Scientist: A tyrosine on a loop of the target, next to a proline, marks the site on this MoaD/ThiS family protein from the TACK group.

The target's sequence is MKEIKVRIYPDLKNVMVIEVNTLSVKEVLETLKDVLKLQGQYVIVKNGKILGDEEYISNHDEITLVPVIEGG

The starting design, a helical minibinder, is SAEERKRRMVRKLQRQLAKLQKQAERLERMIRELEKNDDDEEDEEIIQELKEALEELEEMIRFLENLIRNLEKEMAQQ

Predicted starting complex, target first:
Amino acid sequence: MKEIKVRIYPDLKNVMVIEVNTLSVKEVLETLKDVLKLQGQYVIVKNGKILGDEEYISNHDEITLVPVIEGG
Amino acid sequence: SAEERKRRMVRKLQRQLAKLQKQAERLERMIRELEKNDDDEEDEEIIQELKEALEELEEMIRFLENLIRNLEKEMAQQ
């Protein structure tokens, strides 16, 4: 079982520990939106950098979810 | 396009950053006025609360500055 630390911008002081089945950015985003009941679109930020859908997070990483404006 | 989404994201973050910077400036002014004009115990607690709120705003500002900087670097490399 894998765990990650998650914050949701702008609440940067509240760190949650969430269990995930995989570490791919795409699947972690889907899991977090479901578990945290988030509406809208989010990106994963790690160390100030937005991670693309095909990237991977490491076990025990700390990430931040940042809401985005959808294009179009 | 992906580039247009990044530009919109940067613009949104810059607007949020500007709002936070204005809020921080207001807090800084409030703190200075209270420190200058009063020396009672109740004002000291209010000043401490304002300083803690300012620290939180500064952390949010640093987060957005770093994210914007990294996005701008990515856009320049495309």

How do they meet?

Colleague: That tyrosine, Tyr9, lies against the binder's Phe63 and Leu64. Along the same second helix, Met60 meets target Pro10, Leu67 meets target Val45 and Ile50, and Asn70 meets target Gly48. Every structure and change in binding we discuss is computed, not measured.

Scientist: Call the best design so far the template, with each candidate carrying mutations on that binder. Suppose we introduce glutamine in place of Lys12 and arginine in place of Glu56. What happens to binding?

Colleague: Predicted binding increases, and this becomes the template. Lys12, on the first helix, only rests against target Ile69, whereas glutamine hydrogen-bonds to that residue's backbone. Arg56 has no lasting contact, so the new bond is the likelier cause, though the mutations come together.

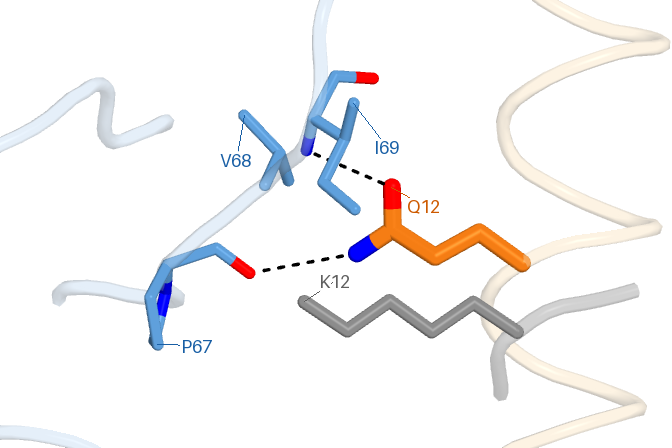
Glutamine in place of Lys12 near target Pro67, Val68 and Ile69, with the old side chain gray, the new one orange and the target blue. Each close-up shows one of several predicted models, with close polar atoms joined by dashes; some don't hold up in repeat predictions, and the text doesn't count them.

Scientist: Do tyrosine in place of Arg5, lysine in place of Glu59 and serine in place of Glu74 weaken binding?

Colleague: Yes, it is predicted to be far weaker, with no reliable bound structure. In the template, Glu59 forms a salt bridge with target Lys13, so lysine could turn attraction into repulsion. The other two positions only graze the target, but can't be cleared.

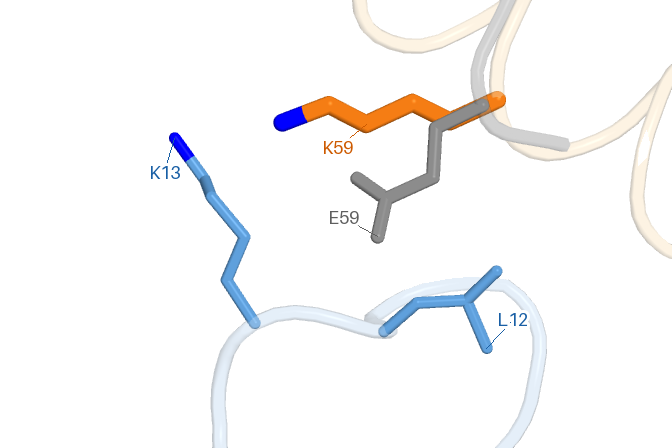
Lysine in place of Glu59, beside target Leu12 and Lys13.

Scientist: Compared with the template, does binding improve with histidine in place of Arg5 and valine in place of Phe63?

Colleague: No, predicted binding declines sharply, and the binder has no settled position. Phe63 nestles among target Tyr9, Leu12, Val45, Thr64 and Val66. Valine is probably too short to span that largely hydrophobic patch.

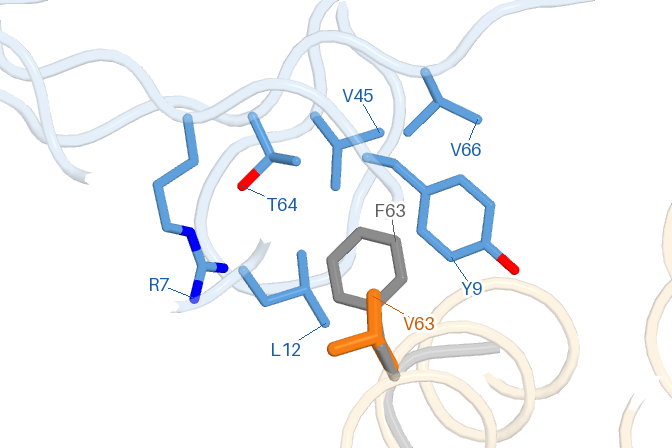
Valine in place of Phe63, laid onto the template's pose by target Tyr9, Leu12, Val45 and Val66.

Scientist: What happens with valine in place of Glu59 and serine in place of Phe63?

Colleague: Predicted binding drops steeply, with no dependable complex. Valine can't form the salt bridge to target Lys13, and small, polar serine would leave the ring's patch uncovered. Their shares can't be separated.

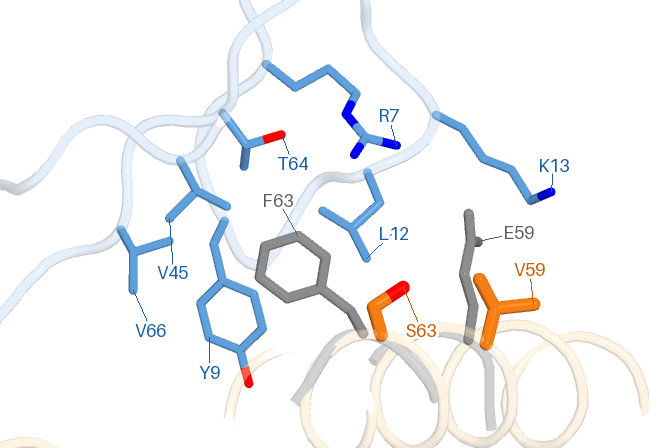
Serine in place of Phe63 and valine in place of Glu59, laid onto the template's pose by target Tyr9, Leu12 and Lys13.

Scientist: Do tyrosine in place of Arg5, tyrosine in place of Met60 and aspartate in place of Glu74 make a weaker binder?

Colleague: Yes, far weaker in the prediction, which can't place it with confidence. Flexible Met60 fits against target Tyr9 and Pro10, where a rigid ring may not. But Tyr5 also appears in an earlier losing candidate, so the cause stays open.

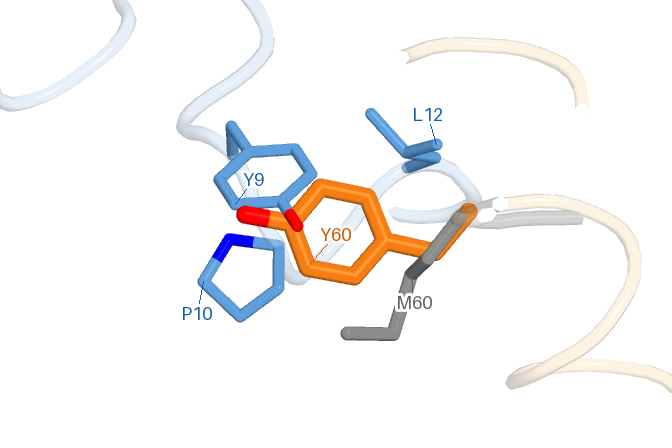
Tyrosine in place of Met60, laid onto the template's pose by target Tyr9 and Pro10.

Scientist: Is binding better with glutamine in place of Glu65 and valine in place of Leu67?

Colleague: Yes, predicted binding improves, and both mutations enter the template. Leucine touches target Val45, Lys49 and Ile50, while valine sits against Gly48 and Ile50. A compact side chain may let the helix settle closer to that loop. Position 65 stays off the interface.

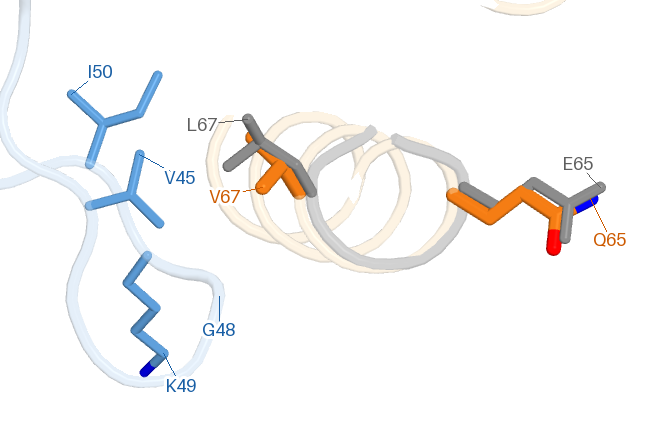
Valine in place of Leu67 and glutamine in place of Glu65, with target Val45, Gly48 and Ile50.

Scientist: Suppose we put asparagine in place of Arg56 and aspartate in place of Asn66. What does binding do?

Colleague: Predicted binding stays about level, so the template stands. Asn56 merely brushes target Lys13, and residue 66 skims target Asn47 and Gly48 either way. Both seem too peripheral to matter much.

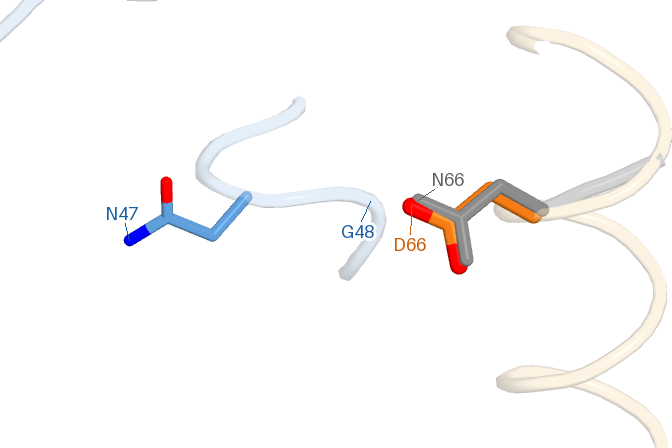
Aspartate in place of Asn66, near target Asn47 and Gly48.

Scientist: Do tyrosine in place of Phe63 and tyrosine in place of Glu74 weaken it?

Colleague: Yes, greatly, by the prediction, and no trustworthy complex emerges. Position 63 keeps its ring but gains a hydroxyl, which may lack room or a hydrogen-bond partner in the hydrophobic patch. Glu74 hardly reaches target Lys49, though its replacement could contribute.

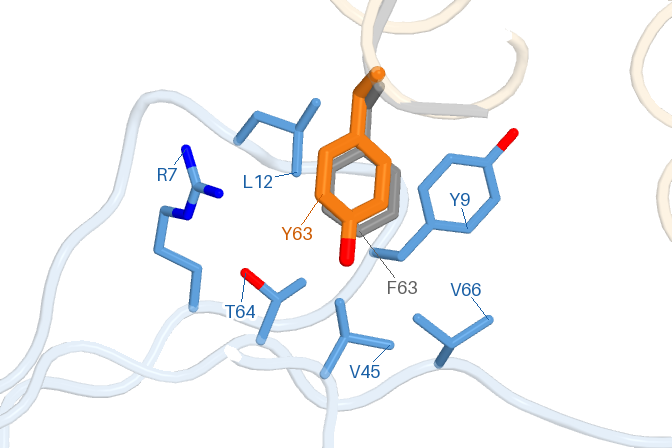
Tyrosine in place of Phe63, laid onto the template's pose by target Tyr9, Val45, Thr64 and Val66.

Scientist: Against the template, does binding improve with phenylalanine in place of Leu13 and leucine in place of Glu59?

Colleague: Yes, it is predicted to, and this is the new template. Phe13 reaches from the first helix to target Val66, where leucine has no stable contact. Leu59 lies against target Lys13, and the binder's Glu55 takes over the salt bridge. The pair appears to add hydrophobic contact while preserving the charge pairing.

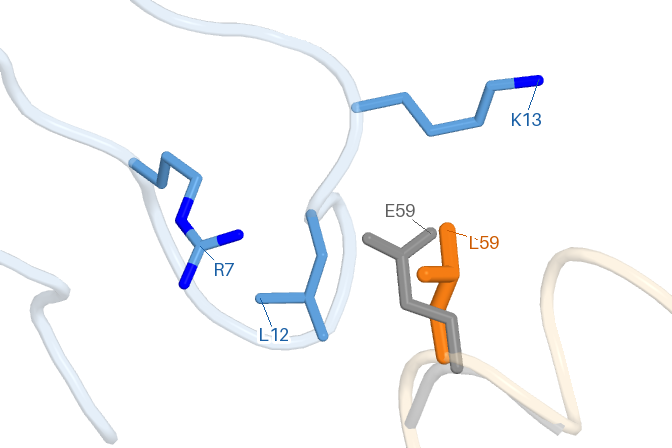
Leucine in place of Glu59, with target Arg7, Leu12 and Lys13.

Scientist: What happens with tyrosine in place of Gln12 and aspartate in place of Asn70?

Colleague: Predicted binding decreases a great deal. Tyr12 still touches target Ile69 and Asp70 still touches target Gly48, but both backbone hydrogen bonds disappear. Losing the two together, with a new charge against the loop, may explain it.

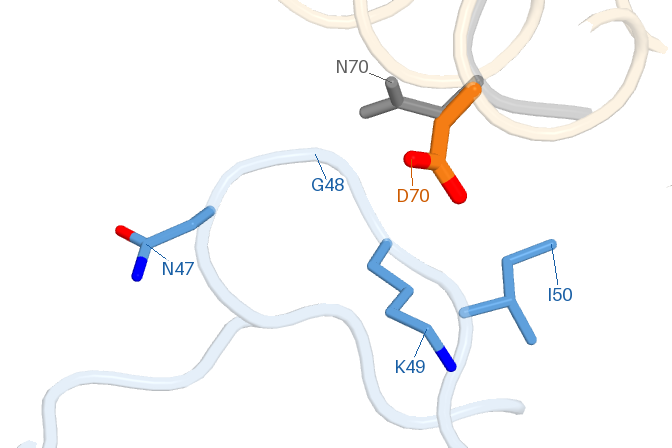
Aspartate in place of Asn70, beside target Asn47, Gly48 and Lys49.

Scientist: Do phenylalanine in place of Arg5 and valine in place of Leu64 give a weaker binder?

Colleague: No, predicted binding is essentially unchanged, and we keep the template. Arg5 gives up a salt bridge it now makes with target Glu70, and the ring only grazes target Val43. Valine, like leucine, leans on target Tyr9. That bridge seems dispensable.

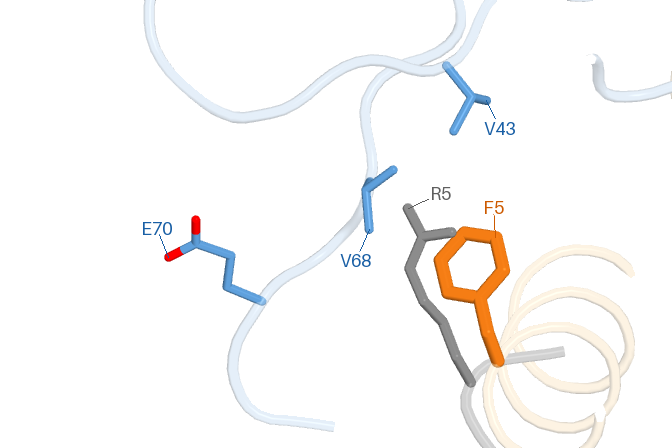
Phenylalanine in place of Arg5, near target Val43, Val68 and Glu70.

Scientist: Does binding improve with leucine in place of Val10, asparagine in place of Leu64 and threonine in place of Asn70?

Colleague: Yes, predicted binding improves, and all three join the template. Asn64 hydrogen-bonds to target Tyr9, whose hydroxyl suits a polar partner, and the binder's Gln16 now lies against that tyrosine too. Thr70 loses the bond to target Gly48 but nestles against it and Lys49, so that bond is evidently not essential. Position 10 stays clear of the target. No single mutation can take the credit.

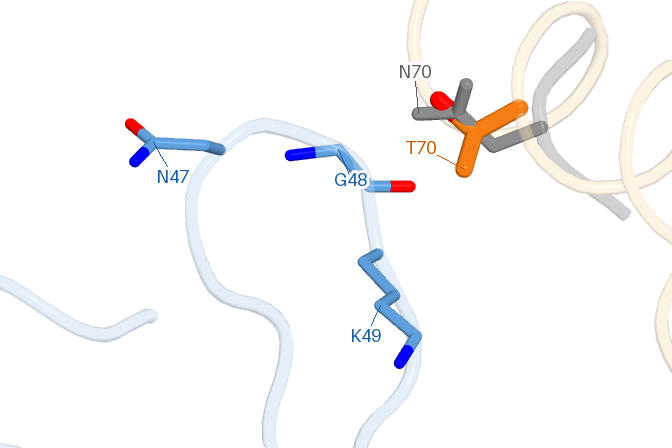
Threonine in place of Asn70, by target Asn47, Gly48 and Lys49.

Scientist: Suppose we introduce glutamine in place of Met9 and leucine in place of Val67. What happens?

Colleague: Predicted binding decreases. The binder's Met9 covers target Ile50 and Val68, which polar glutamine scarcely touches. Leu67 regains target Val45 but leaves Ile50. Phe13 picks up that isoleucine, while Gln16 loses target Tyr9. Poorer hydrophobic cover at position 9 or extra bulk at 67 could be responsible.

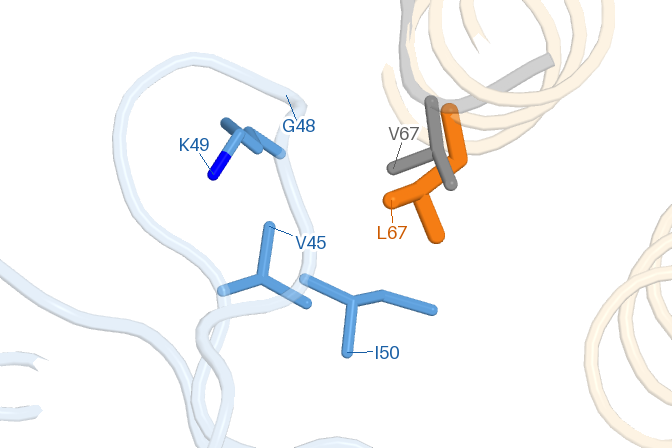
Leucine in place of Val67, with target Val45, Gly48 and Ile50.

Scientist: Do phenylalanine in place of Met9, proline in place of Arg29 and asparagine in place of Asp39 weaken binding?

Colleague: No, it is predicted to be much the same, and the template stays. Phe9 keeps target Ile50 and Val68 and adds Val43, and Phe13 gains Ile50. However, Gln12 no longer rests on target Ile69, nor Gln16 on target Tyr9, so gains and losses may cancel. The other two lie off the interface, though proline can disrupt a helix.

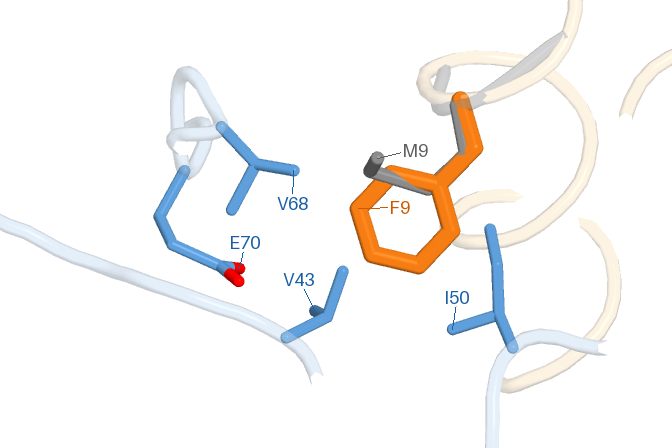
Phenylalanine in place of Met9, against target Val43, Ile50 and Val68.

Scientist: Is binding improved with leucine in place of Met9, alanine in place of Leu20 and methionine in place of Phe63?

Colleague: No, predicted binding falls heavily, leaving no credible pose. Leu9 remains hydrophobic, and Leu20 has only a glancing contact with target Tyr9. Suspicion falls on position 63, where methionine is oily but lacks the ring's broad, flat face.

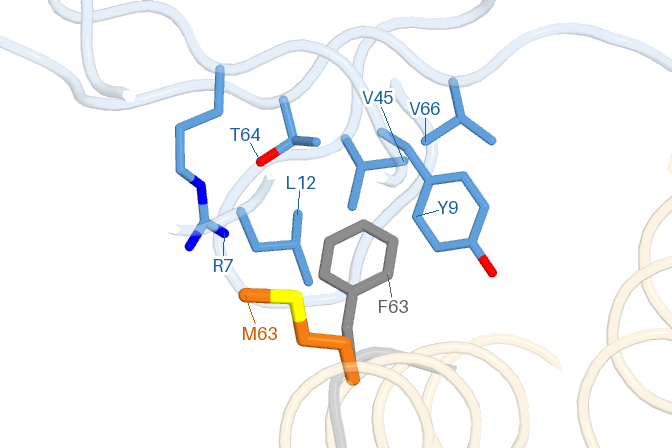
Methionine in place of Phe63, laid onto the template's pose by target Tyr9, Leu12, Val45 and Val66.

Scientist: What happens with methionine in place of Leu59 and histidine in place of Asn64?

Colleague: Predicted binding decreases. Met59 keeps target Leu12 and adds Lys13, and His64 both hydrogen-bonds to target Tyr9 and lies against it. Only Gln16's contact with that tyrosine goes, so the contacts don't readily explain the decline.

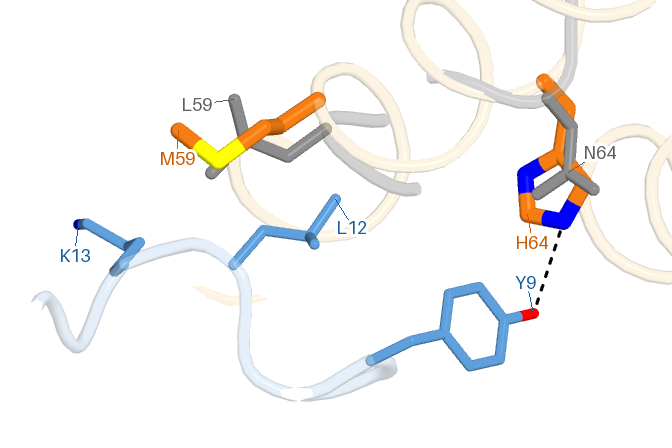
Methionine in place of Leu59 and histidine in place of Asn64, with target Tyr9, Leu12 and Lys13.

Scientist: Do lysine in place of Val67 and tyrosine in place of Glu74 make it weaker?

Colleague: Yes, the prediction is far weaker, with no convincing bound arrangement. Lysine would push a long, charged side chain into valine's spot by target Gly48 and Ile50. That is a plausible cause, but both candidates with Tyr74 fare badly.

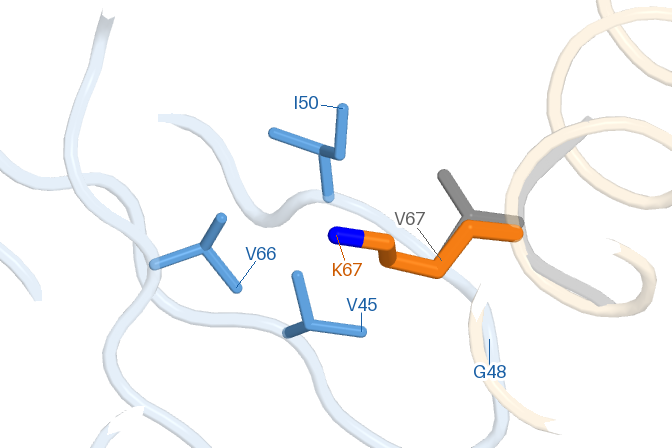
Lysine in place of Val67, laid onto the template's pose by target Val45, Gly48 and Ile50.

Scientist: Does binding improve with arginine in place of Phe63 and serine in place of Thr70?

Colleague: No, predicted binding declines drastically, and the pose is uncertain. Arginine would bury a charge in the hydrophobic patch, probably the greater cost. Serine also removes a methyl group beside target Gly48 and Lys49.

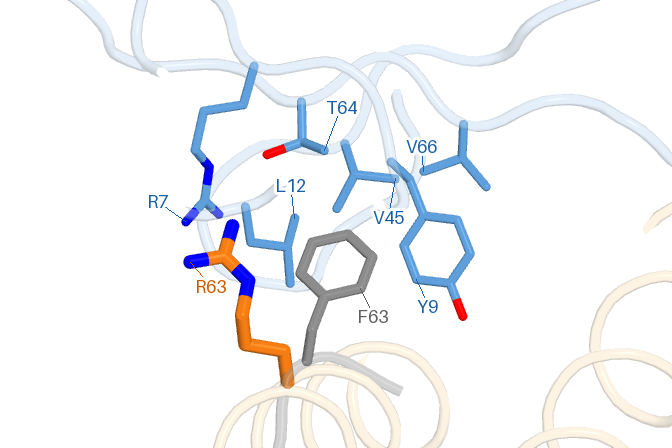
Arginine in place of Phe63, laid onto the template's pose by target Arg7, Tyr9, Val45 and Val66.

Scientist: Suppose we put leucine in place of Gln12 and phenylalanine in place of Leu59. What happens to binding?

Colleague: Predicted binding decreases. In the template, Gln12 hydrogen-bonds to the backbone of target Pro67 and Ile69, while leucine can only lean on Val68. Phe59 keeps target Leu12 and adds Lys13, so the lost bonds are the likelier cause.

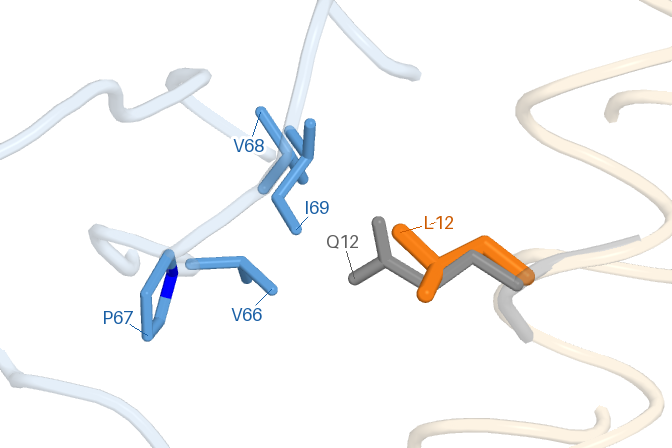
Leucine in place of Gln12, by target Pro67, Val68 and Ile69.

Scientist: Which design comes out best?

Colleague: The current template, with Leu10, Gln12, Phe13, Arg56, Leu59, Asn64, Gln65, Val67 and Thr70. It is predicted to bind far better than the start, with a confidently modelled interface.

Its sequence is SAEERKRRMLRQFQRQLAKLQKQAERLERMIRELEKNDDDEEDEEIIQELKEALERLELMIRFNQNVIRTLEKEMAQQ

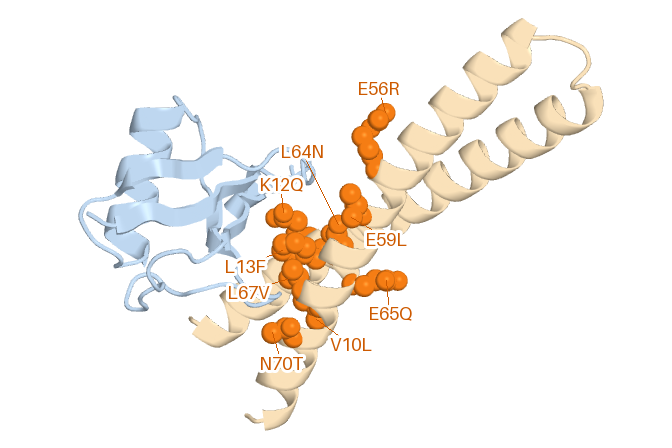
The final complex, with the target pale blue, the binder pale orange and side chains that differ from the start as orange spheres.

Scientist: So what does this target want from a binder?

Colleague: The predictions favor phenylalanine at binder position 63, among target Tyr9, Leu12, Val45, Thr64 and Val66. Every candidate replacing it fares far worse, though none changes it alone. Around it, they favor hydrophobic side chains: Met9 or a ring over target Ile50 and Val68, Phe13 on target Val66, Leu59 on target Leu12, Met60 on target Tyr9 and Pro10, and compact Val67 by target Gly48 and Ile50.

The favored polar partners are Gln12 for the target's backbone at Pro67 and Ile69, Asn64 for its Tyr9, Glu55 for its Lys13, and small, neutral Thr70 against its Gly48 loop. Since the mutations come in groups, these preferences are inferences. The predictions argue against any substitute at 63, lysine at 59 or 67, and side chains at 12 that give up the backbone hydrogen bonds.